# Tuning a minibinder against an Activator of Hsp90 ATPase 1 family protein

The surface this binder covers is a helical face with a hydrophobic middle and arginines at either end, next to a patch of strand and loop that offers an aspartate and a tryptophan. It belongs to an Activator of Hsp90 ATPase 1 family protein from Mycobacteriales, and the sequence may represent just one domain.

Target sequence: MFEIERDRTAVELDMFMAASPETVWRALTEPDLMERWCARPVGLRAQVGSTFILEIPSDPPGEVSCEVVTADPARRFTHSYTDLRAARPMRWMVDFTLVPEGTGTRVLLVFSGFDIDDRQQAFARNAVERGWSRTLFPRLGAVVADLAG

Starting 90-residue minibinder: MAVTQADIDELIRRSERLGGEFRQALELVRDDLDDPQAQKLFRLLEVLNENLDDEEAADALSVVAYDYAVYHSLDDFTPESLLRWVESRR

This is the structural model for those sequences.
Amino acid sequence: MFEIERDRTAVELDMFMAASPETVWRALTEPDLMERWCARPVGLRAQVGSTFILEIPSDPPGEVSCEVVTADPARRFTHSYTDLRAARPMRWMVDFTLVPEGTGTRVLLVFSGFDIDDRQQAFARNAVERGWSRTLFPRLGAVVADLAG
Amino acid sequence: MAVTQADIDELIRRSERLGGEFRQALELVRDDLDDPQAQKLFRLLEVLNENLDDEEAADALSVVAYDYAVYHSLDDFTPESLLRWVESRR
Repeated sequence: MFEIERDRTAVELDMFMAASPETVWRALTEPDLMERWCARPVGLRAQVGSTFILEIPSDPPGEVSCEVVTADPARRFTHSYTDLRAARPMRWMVDFTLVPEGTGTRVLLVFSGFDIDDRQQAFARNAVERGWSRTLFPRLGAVVADLAG
Repeated sequence: MAVTQADIDELIRRSERLGGEFRQALELVRDDLDDPQAQKLFRLLEVLNENLDDEEAADALSVVAYDYAVYHSLDDFTPESLLRWVESRR
């Protein structure tokens, strides 16, 4: 049962994708595919303890340091998220859970680690939620759809 | 002219249609009123309120918010560049 109220310390989103969990897994973990919906990952390996850098195509260019925390093929992919341009240390966590649903997959995203007692981090949390819901999550869905077609 | 507490109160009042996130942004300005970045944030928020519908303002706010909150720098923005960004998304 979905909660009526959002957890203000995290961004929680979900989307149905008409593709197998294995297909979604590819889009989340293969560098050439991730670049299509998110950013170019340098050093990405879906292996616990490995690190990678997301090169954000912005001006000036962004770099996000990530460490893989969970890598259960076709089930769950979790990594840390540290924006290296941040004025203060802010360490967040990105968690994808893949749940079979009919002939497709329900993809659950939890983006967490915001200190909402810090007014700036509460503000950042809202910005992250809007960017994911309006842009990144739909782009991931489009990449997955292309793979399945 | 430097932004005052009264300016912030007035914009909060005039921007009620934009909701709580917009108000949170104005409270961030109030927290650091002497900071040039906070002053710039206020002026950009004025532009959002005066020129954009609710959904456009929310989109623009999220972009400005991230840079202010995470990078503490709005150097990449002018009122004109922000409005052009919104137009490019239409």

All structures here are computer models, and the effects on binding are predicted from them, not measured.

At the start, binder helix 2 lies against target R119, Q120, F123 and N126. Helix 4 runs from target R130 and R134, past F123, to the region around D83. Each candidate is built on and compared with the parent sequence, meaning the best design up to that point.

## A65F

The A65F candidate, changed in helix 4, shows reduced predicted binding. Both alanine and phenylalanine rest against target F123, so the ring finds no new partner. Binder E21 gains a hydrogen bond to target N126, but binder A25, L28 and A58 lose their packing against target F123, Q120 and R130, respectively. The extra bulk probably props the surfaces apart, and A65 stays.

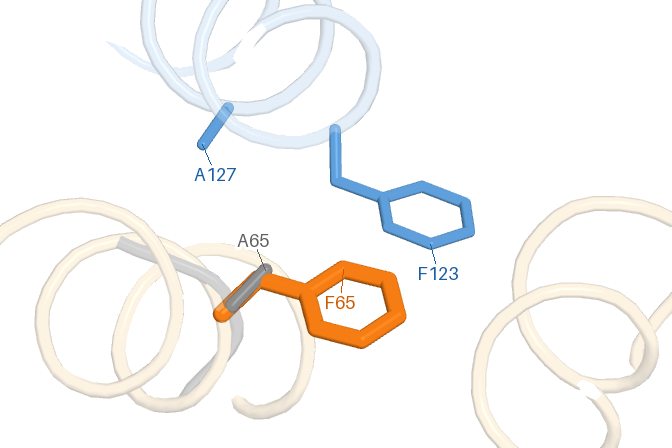
A65F near target F123 and A127, with the old side chain in gray, the new one in orange and target residues in blue. Each close-up shows one of several predicted models, with close polar atoms joined by dashes; the text counts only contacts that most of the models share.

## H72Y

With H72Y, in the loop after helix 4, predicted binding improves. Histidine only grazes target A87 and Q120, whereas tyrosine lies against A87, R88 and Q120 and hydrogen-bonds to the latter two. Binder Y71 also picks up target A86. The benefit could come from these contacts or from removing the histidine. H72Y joins the parent sequence.

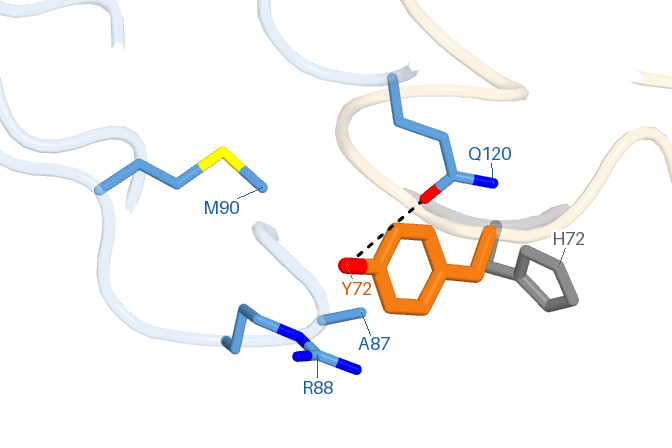
H72Y with target A87, R88, M90 and Q120.

## D59E

For D59E in helix 4, the computed verdict is detrimental. The binder's aspartate forms salt bridges with target R130 and R134, while glutamate merely brushes R134. The charge is the same, so the likely problem is an extra methylene that misplaces the carboxylate. The parent keeps D59.

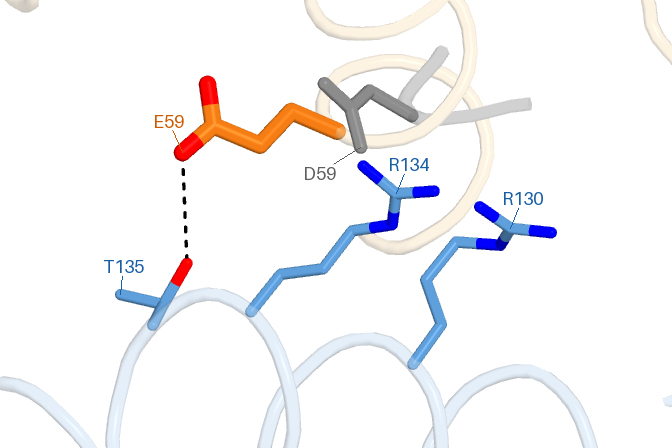
Binder D59E with target R130, R134 and T135.

## A65G

The A65G candidate shows improved binding in the model. Alanine presses on target F123, and glycine hardly reaches it. Binder Y66 gains contact with target A127, while binder A69 loses target F123 and A124, and binder V70 loses target W92.

The contacts alone do not explain the gain, and glycine usually costs helix stability. One plausible reading is that deleting the methyl lets helix 4 settle more comfortably over target F123. A65G is carried forward.

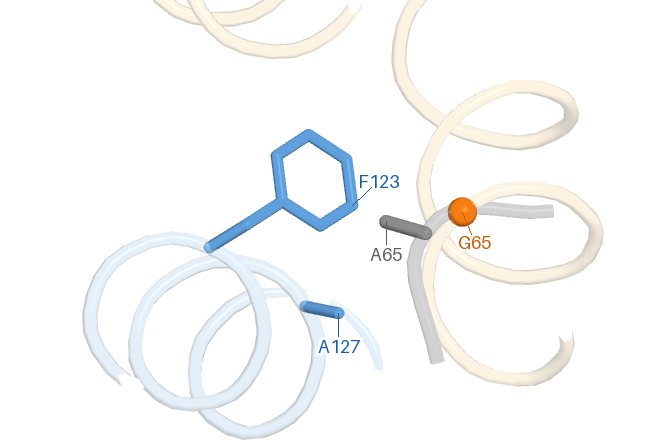
A65G beside target F123 and A127.

## A58D

When helix 4 takes A58D, predicted binding worsens. Aspartate keeps alanine's packing against target R130 and adds a salt bridge to it. However, binder E55 loses its own bridge to that arginine, and binder Y66 loses target A127. The new charge seems to compete for a partner that is already occupied. The change is dropped.

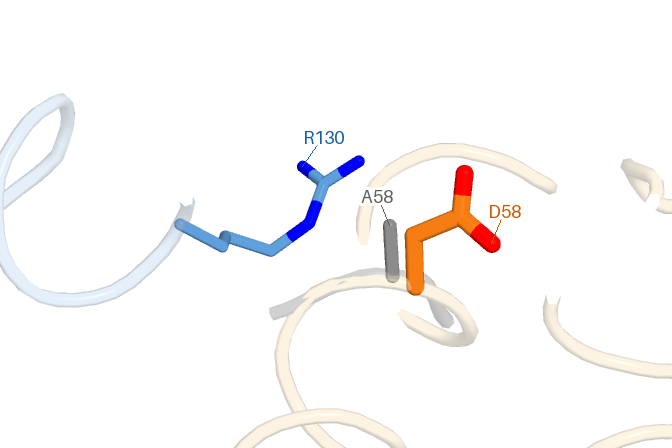
A58D next to target R130.

## E55D

The computed verdict on E55D, also in helix 4, is inconsequential. E55 makes a salt bridge and a backbone hydrogen bond with target R130, while the shorter aspartate scarcely meets it. That loss has little apparent cost, perhaps because binder D59 still engages the same arginine. The parent retains E55.

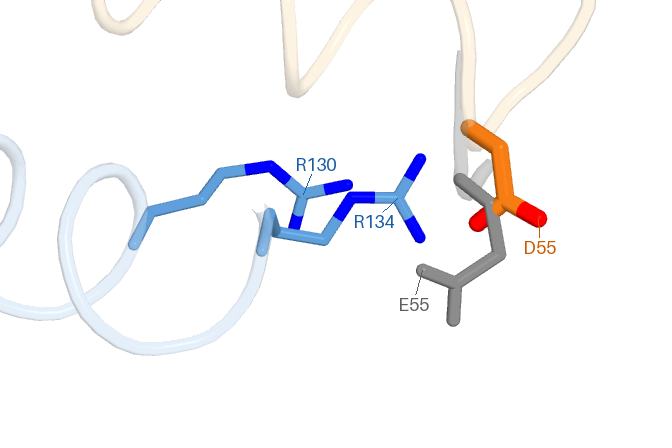
E55D with target R130 and R134.

## V70Y

The V70Y candidate, changed near the end of helix 4, shows greatly reduced predicted binding. Valine sits against target A86 and shares a backbone-to-backbone hydrogen bond with target A87. Tyrosine keeps both, adds packing with target D83 and W92, and hydrogen-bonds to the backbone of target M90. Binder D59 and Y71 gain packing too.

These extra contacts do not account for so large a drop. The ring may be too big to fit without strain. V70 stays.

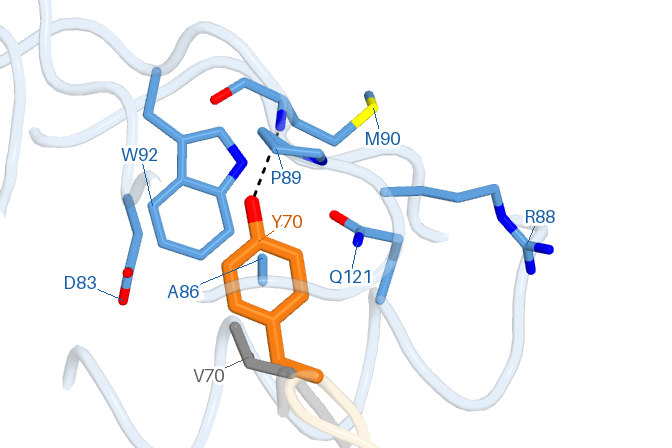
V70Y among target residues including D83, A86, M90 and W92.

## D59W

With D59W in helix 4, modelled binding worsens sharply. The binder trades its salt bridges to target R130 and R134 for a tryptophan resting on target T135, and binder E55 loses its bridge to R130 as well. Together with D59E, this suggests that the site needs both a negative charge and aspartate's particular reach. The parent is unchanged.

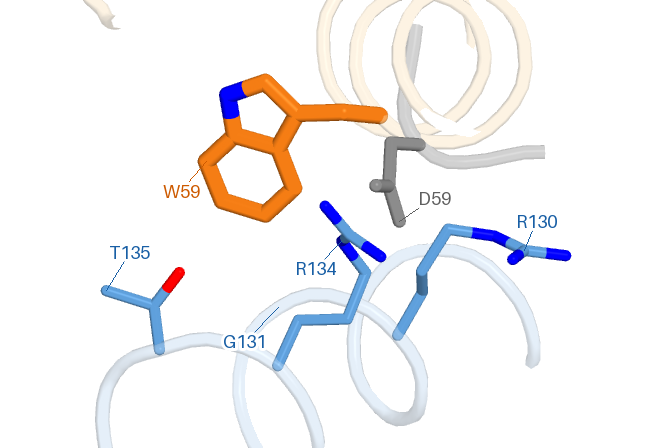
Binder D59W with target R130, G131, R134 and T135.

## E21N/Y71H

For E21N/Y71H, which pairs a helix 2 change with one in helix 4, the predicted verdict is beneficial. Binder E21 lies against target N126, while asparagine only skims N126 and F123. At binder position 71, histidine preserves tyrosine's hydrogen bond to target D83 and its packing with D83 and R85.

Elsewhere, binder Y66 loses target A127, and binder R89 comes near the like-charged target R139. Nothing here clearly explains the improvement, and neither change can be credited alone. Both enter the parent sequence.

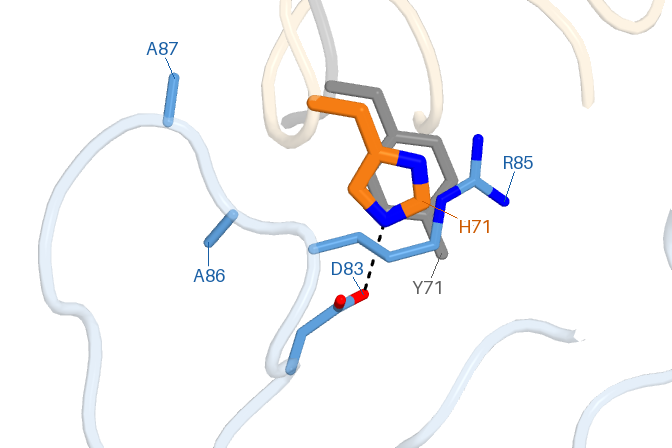
Y71H with target D83, R85, A86 and A87.

## E55D on the updated parent

Made in this new background, the E55D candidate shows essentially unchanged predicted binding. Here E55 forms salt bridges with target R130 and R134, plus the backbone hydrogen bond to R130. Aspartate keeps both R130 interactions and touches R134 without bridging it. Side-chain length appears to matter less at binder position 55 than at 59. E55 remains.

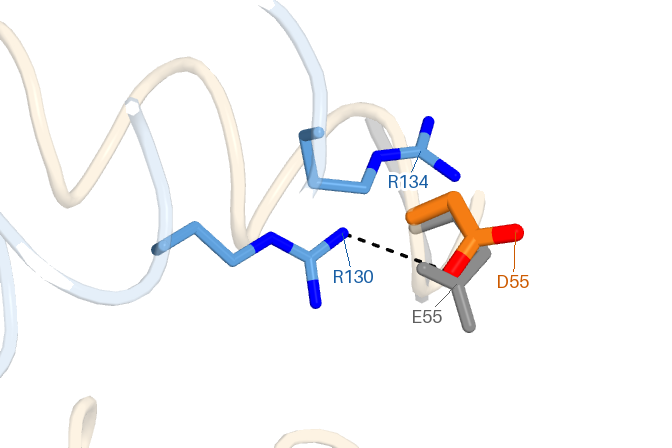
E55D alongside target R130 and R134.

## G65V

When G65V goes into helix 4, predicted binding worsens greatly. Valine restores the packing against target F123 that glycine all but lacks, but helix 2 pays for it. Binder Q24 loses a hydrogen bond to target N126, and binder L28 and D31 lose packing with target Q120 and R119, respectively. As with A65F, the side chain probably acts as a wedge, so glycine is kept.

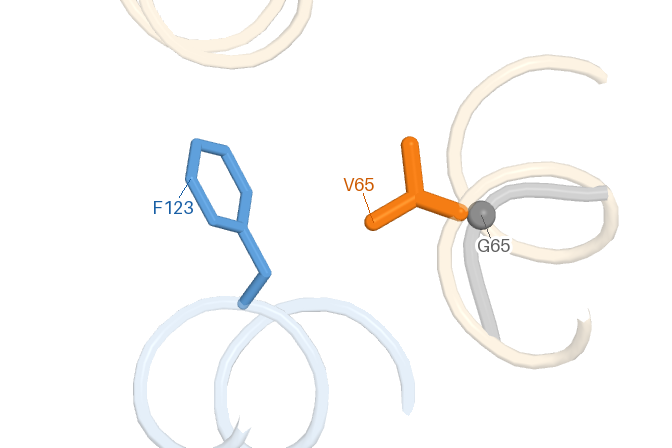
G65V next to target F123.

## Y66L

The modelled verdict on Y66L in helix 4 is detrimental. Tyrosine lies against target W92 and V128 and hydrogen-bonds to target D83. Leucine contacts target A124, A127 and V128, but gives up W92 and D83.

Binder V70 picks up target W92, and binder Y72 gains a hydrogen bond to target R88, without making up the difference. The site seems to suit a long aromatic group with a polar tip. Y66 stays.

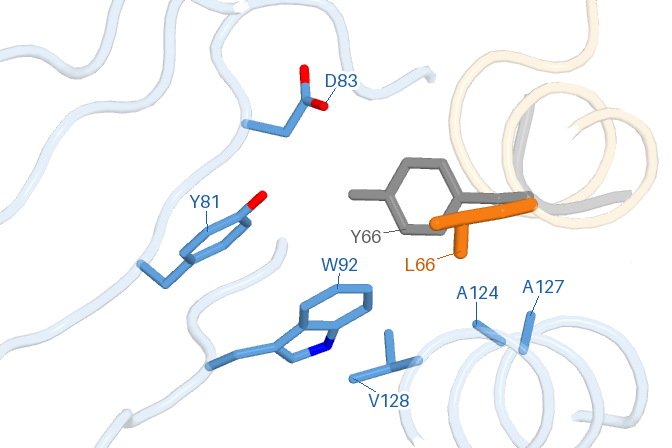
Y66L with target Y81, D83, W92, A124, A127 and V128.

## Y72G

The Y72G candidate shows about the same predicted binding as its parent. This loop tyrosine contacts target A87 and Q120 and hydrogen-bonds to Q120, whereas glycine makes only glancing contact with A87.

The contacts do not explain this tolerance. The earlier H72Y gain may owe more to losing histidine than to adding tyrosine, or the intervening changes may make the ring dispensable. The parent keeps Y72.

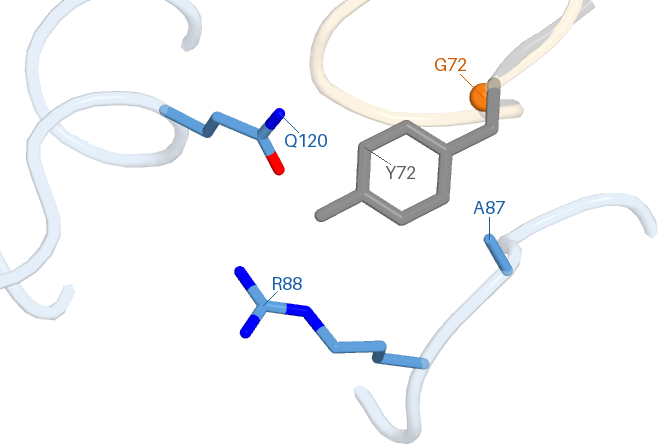
Y72G with target A87, R88 and Q120.

## D76W

With D76W, in the binder loop before helix 5, predicted binding holds. Aspartate's salt bridge to target R85 gives way to tryptophan packing against the target's own D59 and P60. Either the two interactions are worth about the same or neither matters much. The change is not adopted.

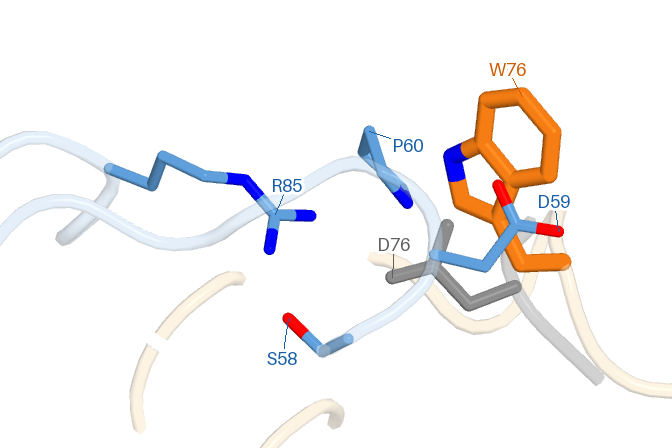
D76W with target S58, D59, P60 and R85.

## H71F

For H71F, at the end of helix 4, the predicted verdict is detrimental. Phenylalanine still sits against target D83 and R85 but cannot make histidine's hydrogen bond to D83. Binder V70 also loses contact with that aspartate, although binder R89 is no longer close to target R139. Tyrosine and histidine both supply the hydrogen bond, which points to the polar group as the useful feature. H71 is retained.

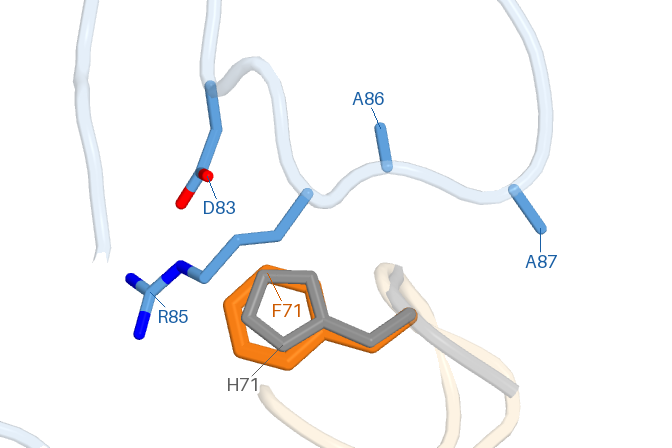
H71F beside target D83, R85, A86 and A87.

## D76N

The D76N candidate shows no appreciable change in computed binding. The binder loop gives up its salt bridge to target R85, and asparagine instead contacts target D59 and P60, hydrogen-bonding to the backbone of the former. As with D76W, the charge looks optional. D76 stays in the parent.

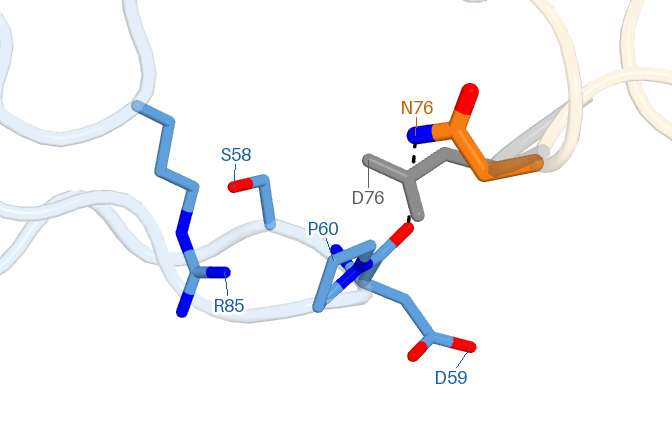
D76N with target S58, D59, P60 and R85.

## L61V/Y66K

When helix 4 carries L61V/Y66K, predicted binding worsens drastically. In the parent, L61 covers target F123, and Y66 engages target D83, W92 and V128. The candidate cannot be placed reliably on the target, so its contacts are unknown.

Lysine would bring a positive charge into a partly hydrophobic site, and valine has less reach and lower helix propensity than leucine. Either or both could be responsible, and neither is kept.

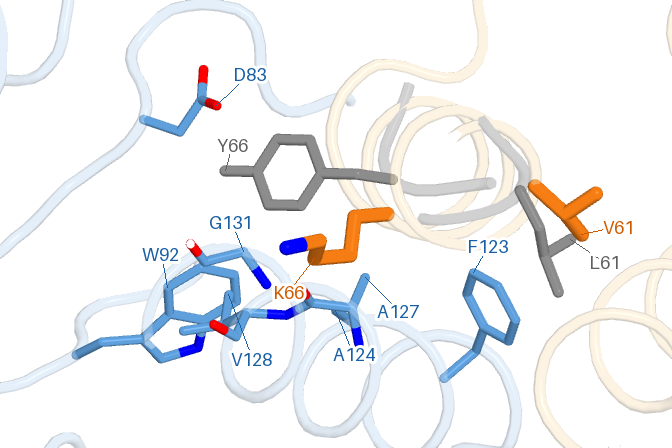
L61V/Y66K laid onto the parent's pose, with target residues including D83, W92, F123 and V128.

## What the predictions favor

The best design overall carries E21N/A65G/Y71H/H72Y. It has a confidently modelled interface and is predicted to bind far better than the starting design.

Final sequence: MAVTQADIDELIRRSERLGGNFRQALELVRDDLDDPQAQKLFRLLEVLNENLDDEEAADALSVVGYDYAVHYSLDDFTPESLLRWVESRR

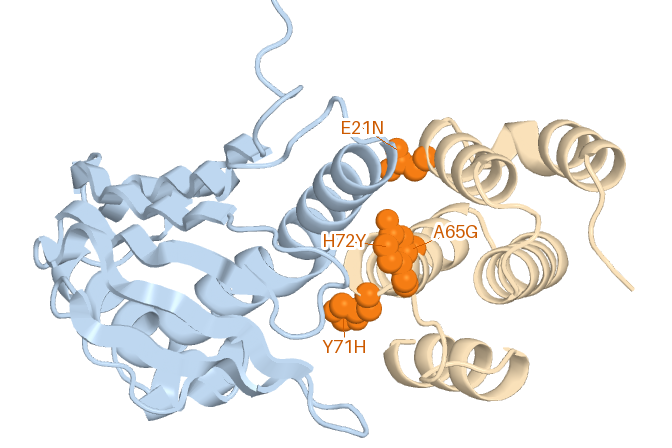
The whole final complex, with the target in pale blue, the binder in pale orange and the side chains changed by E21N/A65G/Y71H/H72Y as orange spheres.

Around target F123, the predictions favor a close fit, with binder A25, L28 and L61 supplying hydrophobic packing and glycine at position 65 leaving room. Alanine there does less well, and valine and phenylalanine are best avoided. Binder E27 and D31 pair with target R119 in the model, though their importance is untested.

At target R130 and R134, the favored residue is aspartate at binder position 59. Position 55 accepts either acid, while an added acid at 58 is predicted to hurt.

Around target D83, the models prefer rings that can hydrogen-bond, namely binder Y66 and H71, over purely hydrophobic replacements. They also prefer compact valine to tyrosine at position 70. Binder loop positions 72 and 76 are more forgiving in the final background. Across this surface, the predictions favor preserving well-placed polar groups and avoiding extra bulk along helix 4, even where a larger side chain would touch more of the target.